Researcher: The target is an HTH marR-type domain-containing protein, with the sequence: MTAEQQHPRRLDDTEMETWLPVIRFVQLLPQVLDRTLKEEVGLNHARYAILVTLAGQGESAVTMTELARIAGLSRSRLSHALDSLEERGWVTRTSCGSDKRTLSAALTPAGREMLRTAAPVHVEQVRELVLDPLTAQEREQLGAILGKLLPGVTAAL

The starting minibinder is: SLEALKRAQEVVSVWYTSVRTFEFLVDDEGEPVSEEMKEALRRVRKELFRMMEALREMIDEEERRQ

Modeller: All structures and binding effects here are computed, not measured.

Researcher: What does Glu10Phe, in the binder's first helix, do in round one?

Modeller: Predicted affinity increases, making this the current lead. Glu10 has no stable partner, whereas phenylalanine rests against the target's Asp34 and His45. The benefit need not come from the ring, since removing a negative charge near Asp34 could be enough.

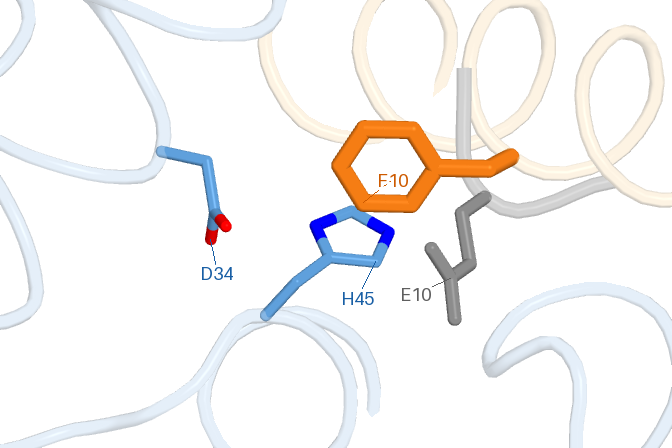
Glu10Phe beside target Asp34 and His45, with the old side chain gray, the new one orange and target residues blue. Here and below, any dashes link polar atoms that lie close in one sampled model; the text counts only contacts that most of the models share.

Researcher: And Arg20Ile, further along that helix?

Modeller: It is predicted to impair binding, so Arg20 stays. Both side chains touch the target's Val52, but only arginine hydrogen-bonds to the backbone of its Gly56. That loss may contribute, or isoleucine, which branches close to the backbone, may fit this helical site poorly.

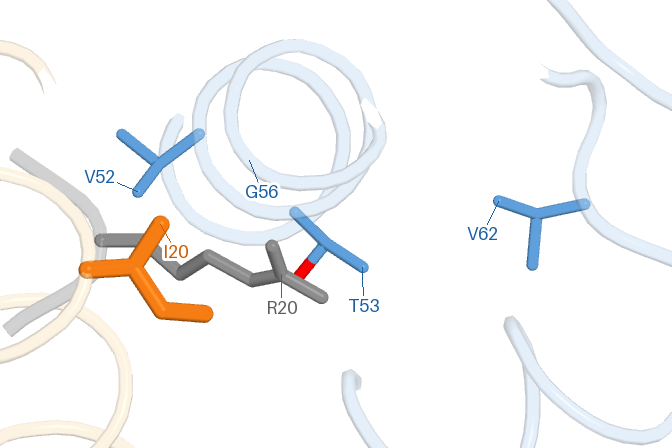
Arg20Ile with target Val52, Thr53, Gly56 and Val62.

Researcher: What happens with Phe10Gly?

Modeller: Predicted affinity is about the same, and the current lead keeps Phe10. Glycine gives up the contacts with target Asp34 and His45 at little cost, which suggests that the earlier gain comes mostly from removing glutamate.

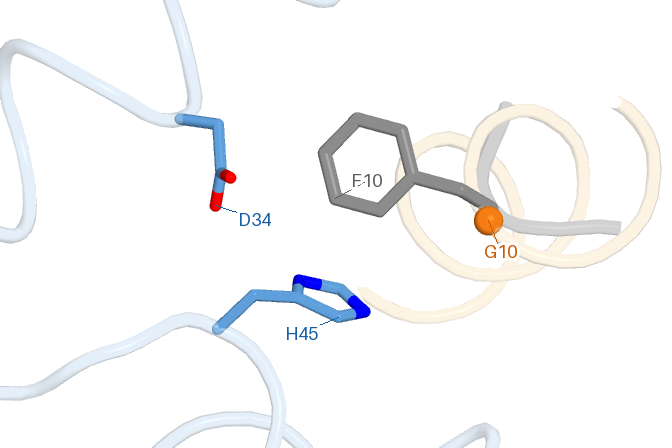
Phe10Gly with target Asp34 and His45.

Researcher: How does Glu53Met fare, in the binder's second helix?

Modeller: It is expected to enhance affinity and is carried forward. A salt bridge to target Arg69 gives way to packing against the same residue. Elsewhere, binder Arg20 gains hydrogen bonds to target Ser60, and binder Asp28 pairs with target Arg116. Methionine may suit the hydrocarbon stretch of arginine's side chain, though those distant contacts could also contribute.

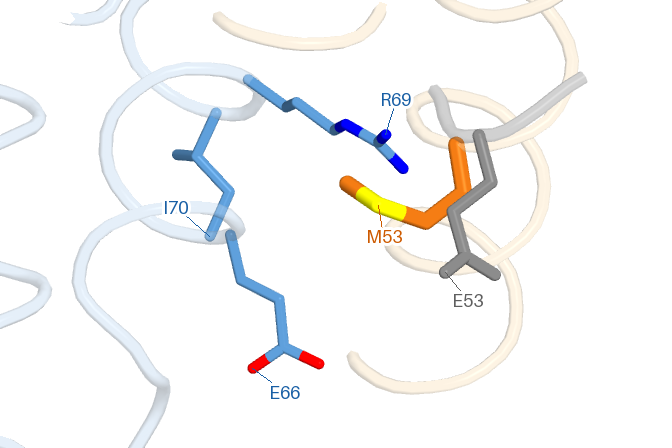
Glu53Met with target Glu66, Arg69 and Ile70.

Researcher: What about Ser18Pro, midway along the first helix?

Modeller: Predicted affinity decreases sharply, so serine remains. Ser18 lies against target His122 and hydrogen-bonds to it, while the proline variant cannot be placed reliably on the target. Proline lacks both the hydroxyl and the backbone amide hydrogen, so it probably disrupts the helix as well as that bond.

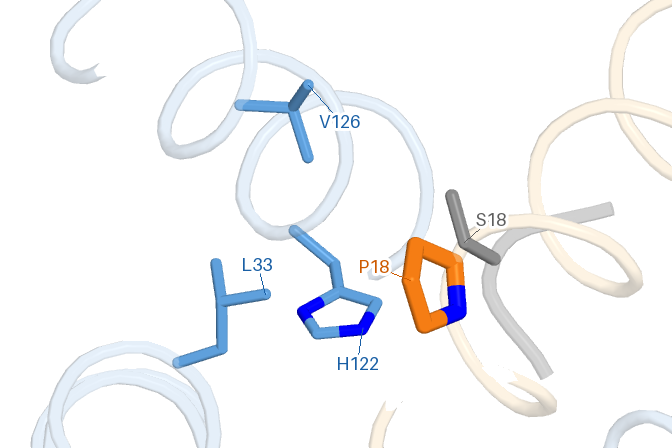
Ser18Pro with target Leu33, His122 and Val126.

Researcher: And Ser13Asn, on the same helix?

Modeller: This is expected to be a much weaker binder and is dropped. Ser13 hydrogen-bonds to the target's His45 and the backbone of its Ile70. Asparagine still touches His45 but makes neither bond, suggesting that the site needs the short reach of a hydroxyl.

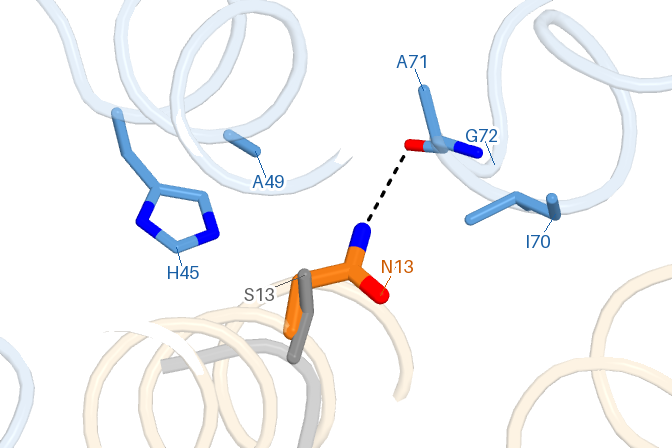
Ser13Asn with target His45, Ala49, Ile70, Ala71 and Gly72.

Researcher: What does Arg45Tyr do in the second helix?

Modeller: It is predicted to impair binding severely, and Arg45 stays. Arginine forms a salt bridge with target Glu59 and touches Ser60, while tyrosine finds no lasting partner. Binder Ser13 and Thr17 also lose hold of target His45, so the damage may extend well beyond the local charge pair.

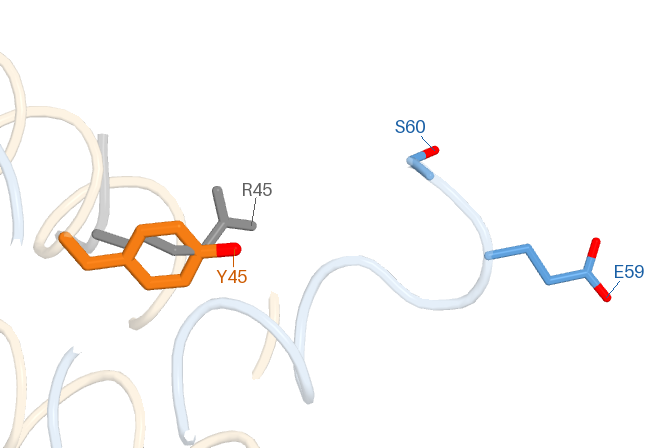
Arg45Tyr with target Glu59 and Ser60.

Researcher: How about Arg56Gly, further down that helix?

Modeller: Predicted affinity increases, and this becomes the current lead. Arg56 lies against target Arg69, which glycine hardly reaches. Binder Glu57 now forms a salt bridge with Arg69, while binder Met53 and Gln9 gain contact with target Glu66 and Gly72, respectively. Removing a positive charge beside Arg69 plausibly lets these surfaces settle together.

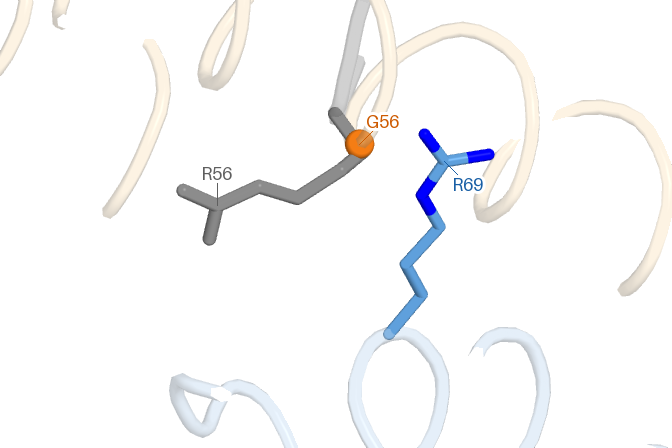
Arg56Gly with target Arg69.

Researcher: What comes of Asp28Tyr, near the end of the first helix?

Modeller: Expected affinity hardly moves, so Asp28 is retained. Its salt bridges to target Arg112 and Arg116 are replaced by tyrosine packing against both. An aromatic ring can lie against arginine, which may offset the lost charge attraction.

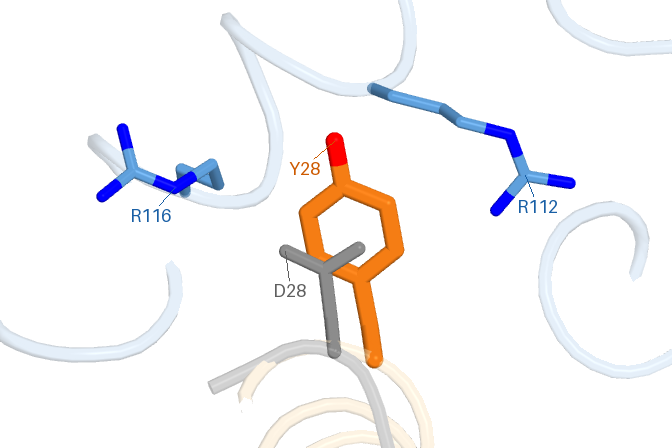
Asp28Tyr with target Arg112 and Arg116.

Researcher: And Phe49His, in the second helix?

Modeller: Binding is predicted to be similar, and the substitution is not kept. Phenylalanine sits against target Glu66 and Ile70, whereas histidine only grazes them. That packing appears to contribute little.

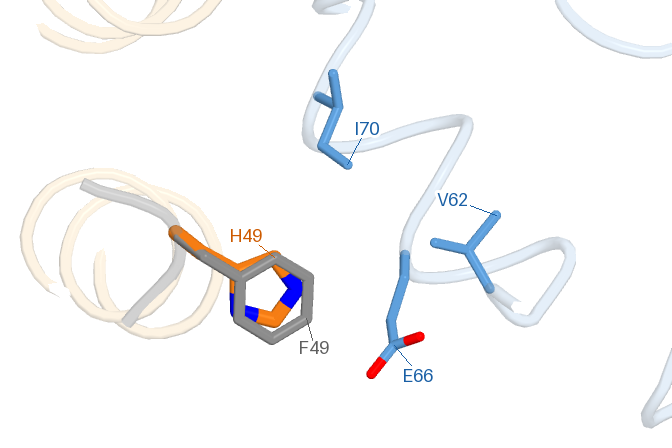
Phe49His with target Val62, Glu66 and Ile70.

Researcher: What does the round with Arg20Leu show?

Modeller: Predicted affinity is essentially unchanged, and Arg20 stays. Leucine loses the hydrogen bond to target Ser60, keeps contact with Val52 and adds Thr53. Arginine therefore seems dispensable, and isoleucine's earlier penalty may reflect its shape, although the current lead has changed since then.

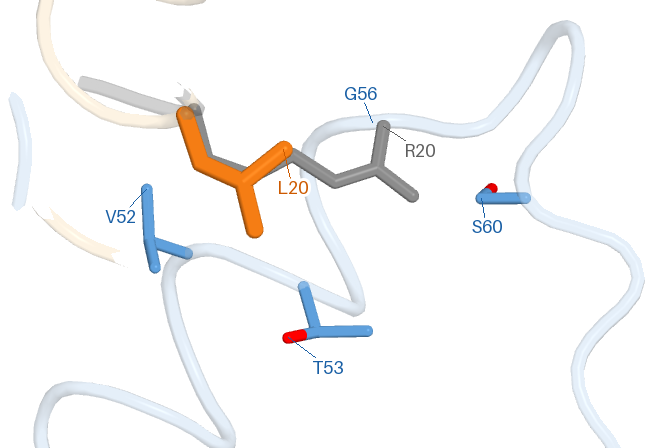
Arg20Leu with target Val52, Thr53, Gly56 and Ser60.

Researcher: What about a larger ring, Phe10Trp?

Modeller: It is expected to bind about equally well, so Phe10 remains. Tryptophan keeps the contacts with target Pro30, Asp34 and His45 and adds Gln31, while binder Val11 loses touch with Pro30. With glycine also tolerated earlier, size seems to matter little here.

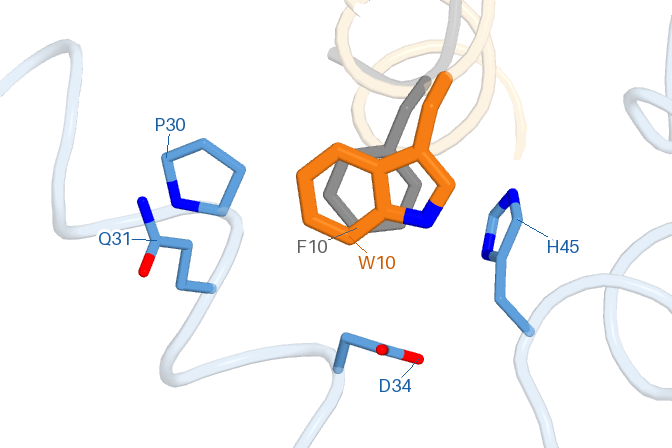
Phe10Trp with target Pro30, Gln31, Asp34 and His45.

Researcher: How does Asp27Asn fare, late in the first helix?

Modeller: No real change in affinity is predicted, and it is not adopted. Asp27 sits near the target's Glu59, also negative, and neutral asparagine just brushes that residue. Any repulsion relieved is apparently minor.

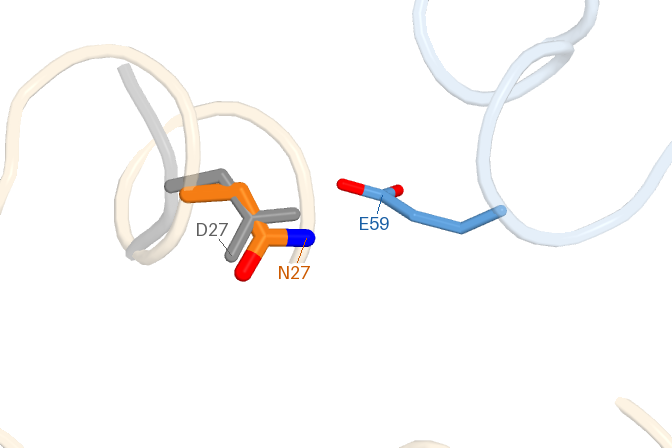
Asp27Asn with target Glu59.

Researcher: And nearby Glu29Asp?

Modeller: Predicted binding holds steady, leaving the current lead in place. Neither side chain has a persistent contact with the target, so shortening this one while keeping its charge probably goes unfelt at the interface.

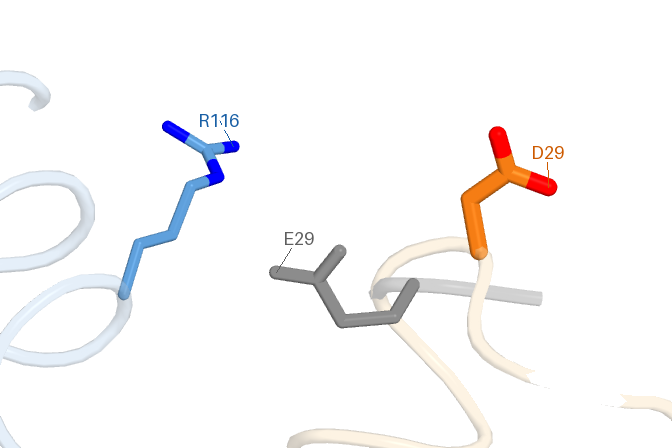
Glu29Asp with target Arg116.

Researcher: What does Arg45Tyr do now that the binder carries Gly56?

Modeller: It is again expected to reduce affinity greatly and is rejected. Here Arg45 only skims target Ser60, and tyrosine holds no contact, so a lost salt bridge cannot explain both rounds. Binder Phe10, Trp15 and Thr17 lose contact with target Pro30, Leu33 and Val52, respectively. That hints at a shift in how the binder sits, but the local contacts leave the cause unclear.

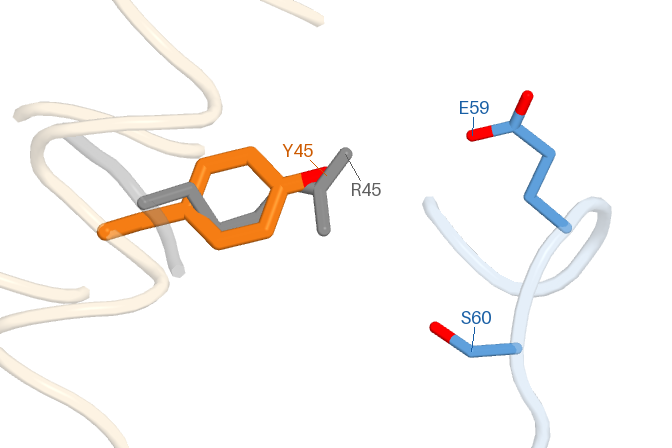
Arg45Tyr with target Glu59 and Ser60.

Researcher: What about Asp28Ile?

Modeller: Predicted affinity stays about level, and Asp28 is kept. Isoleucine touches target Arg116 but cannot form aspartate's salt bridges to it and Arg112. Together with the tyrosine result, this suggests those bridges offer little net advantage.

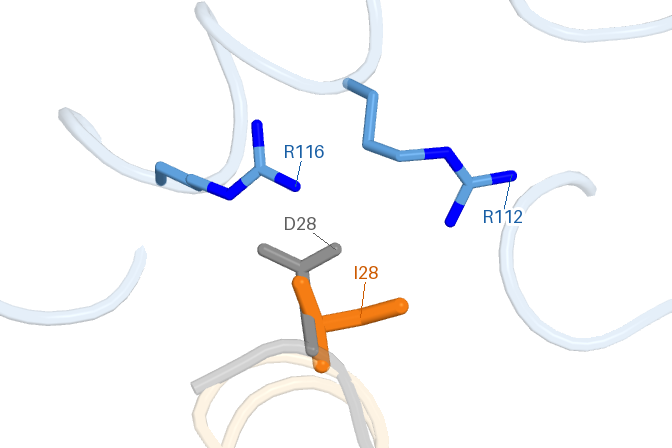
Asp28Ile with target Arg112 and Arg116.

Researcher: And Glu57Val, in the second helix?

Modeller: This is expected to be a comparable binder, so Glu57 stays. Valine gives up the salt bridge to target Arg69 and scarcely meets that residue. The bridge is thus unlikely to be the main reason for the predicted gain from Arg56Gly.

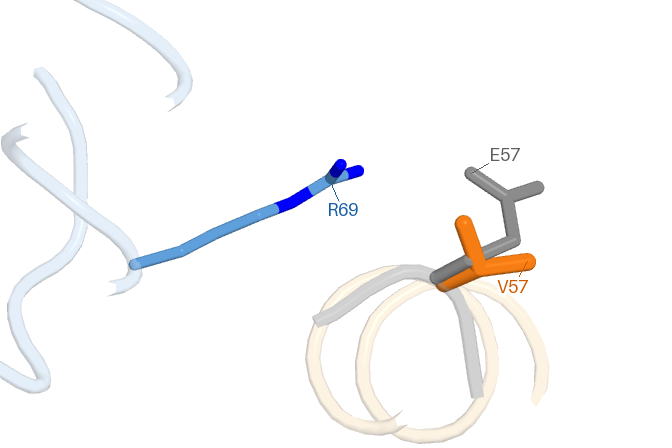
Glu57Val with target Arg69.

Researcher: What happens with Thr21Gln, in the first helix?

Modeller: Predicted affinity decreases steeply, and threonine is retained. Thr21 hydrogen-bonds to target Tyr48 and nestles against Ala119 and His122. Glutamine keeps a bond to Tyr48 but trades His122 for Val52, and binder Phe24 loses contact with target Arg112, Arg116 and Ala119. The longer side chain may dislodge its neighbour.

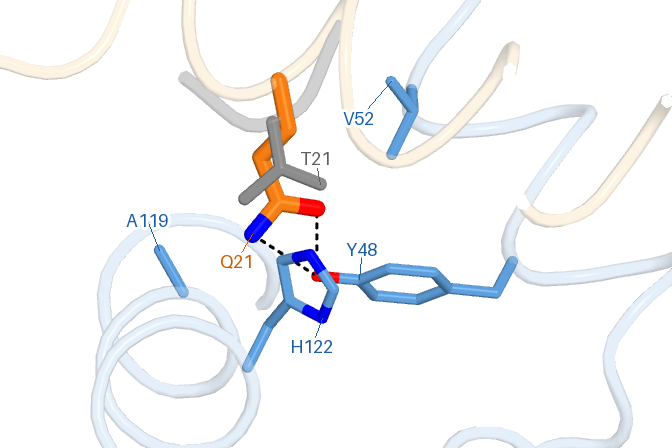
Thr21Gln with target Tyr48, Val52, Ala119 and His122.

Researcher: And Thr21Trp?

Modeller: It is predicted to impair binding, though less than glutamine, and is not kept. Tryptophan spreads over target Tyr48, Val52, Leu115, Ala118, Ala119 and His122, but the hydrogen bond to Tyr48 disappears and binder Phe24 loses Ala119. Broader packing apparently cannot replace threonine's compact polar fit.

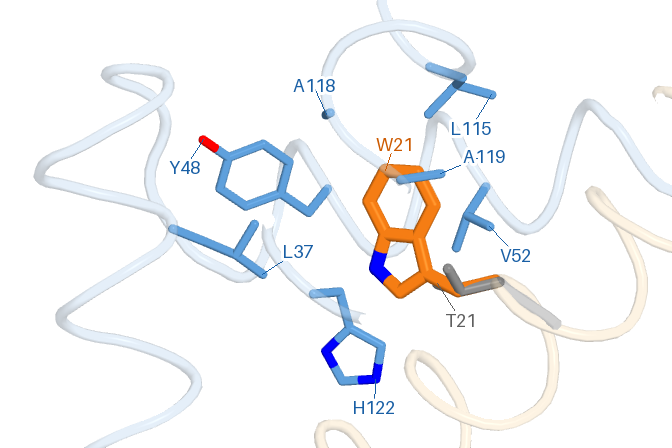
Thr21Trp with target Leu37, Tyr48, Val52, Leu115, Ala118, Ala119 and His122.

Researcher: Which design comes out best overall?

Modeller: The one carrying Glu10Phe/Glu53Met/Arg56Gly, which is expected to be a much stronger binder than the start and has a confidently predicted interface. Its sequence is: SLEALKRAQFVVSVWYTSVRTFEFLVDDEGEPVSEEMKEALRRVRKELFRMMMALGEMIDEEERRQ

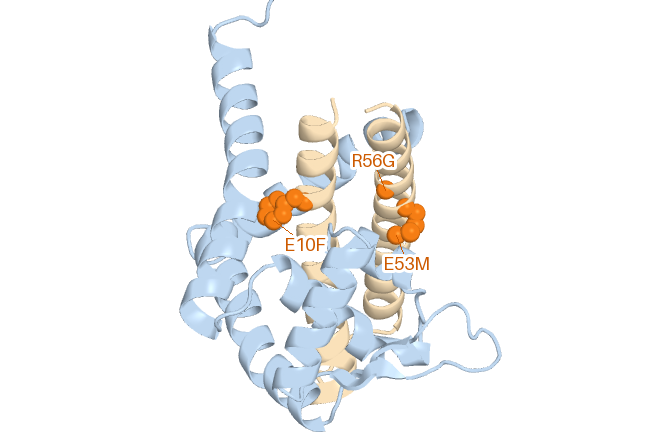
The whole final complex, with the target pale blue, the binder pale orange and Glu10Phe/Glu53Met/Arg56Gly as orange spheres.

Researcher: So what does this target want from a binder?

Modeller: The predictions favor an unbroken first helix with small hydroxyl side chains at binder positions 13, 18 and 21. Ser13 bonds to the target's His45 and Ile70 backbone, Ser18 to its His122, and Thr21 to its Tyr48. Around them, binder Val14 and Trp15 cover the target's Pro30 region, Tyr16 and Met52 meet its Ile70, and Phe24 lies along its Leu115 and Ala119, though no substitution tests these hydrophobic positions.

On the second helix, the predictions favor keeping Arg45, with methionine at 53 and glycine over arginine at 56, both near target Arg69. Binder positions 10, 27, 28, 29, 49 and 57 allow some variety, and position 20 accepts arginine or leucine. The choices predicted to weaken binding are glutamate at 10, asparagine at 13, proline at 18, isoleucine at 20, the larger glutamine or tryptophan at 21, and tyrosine at 45.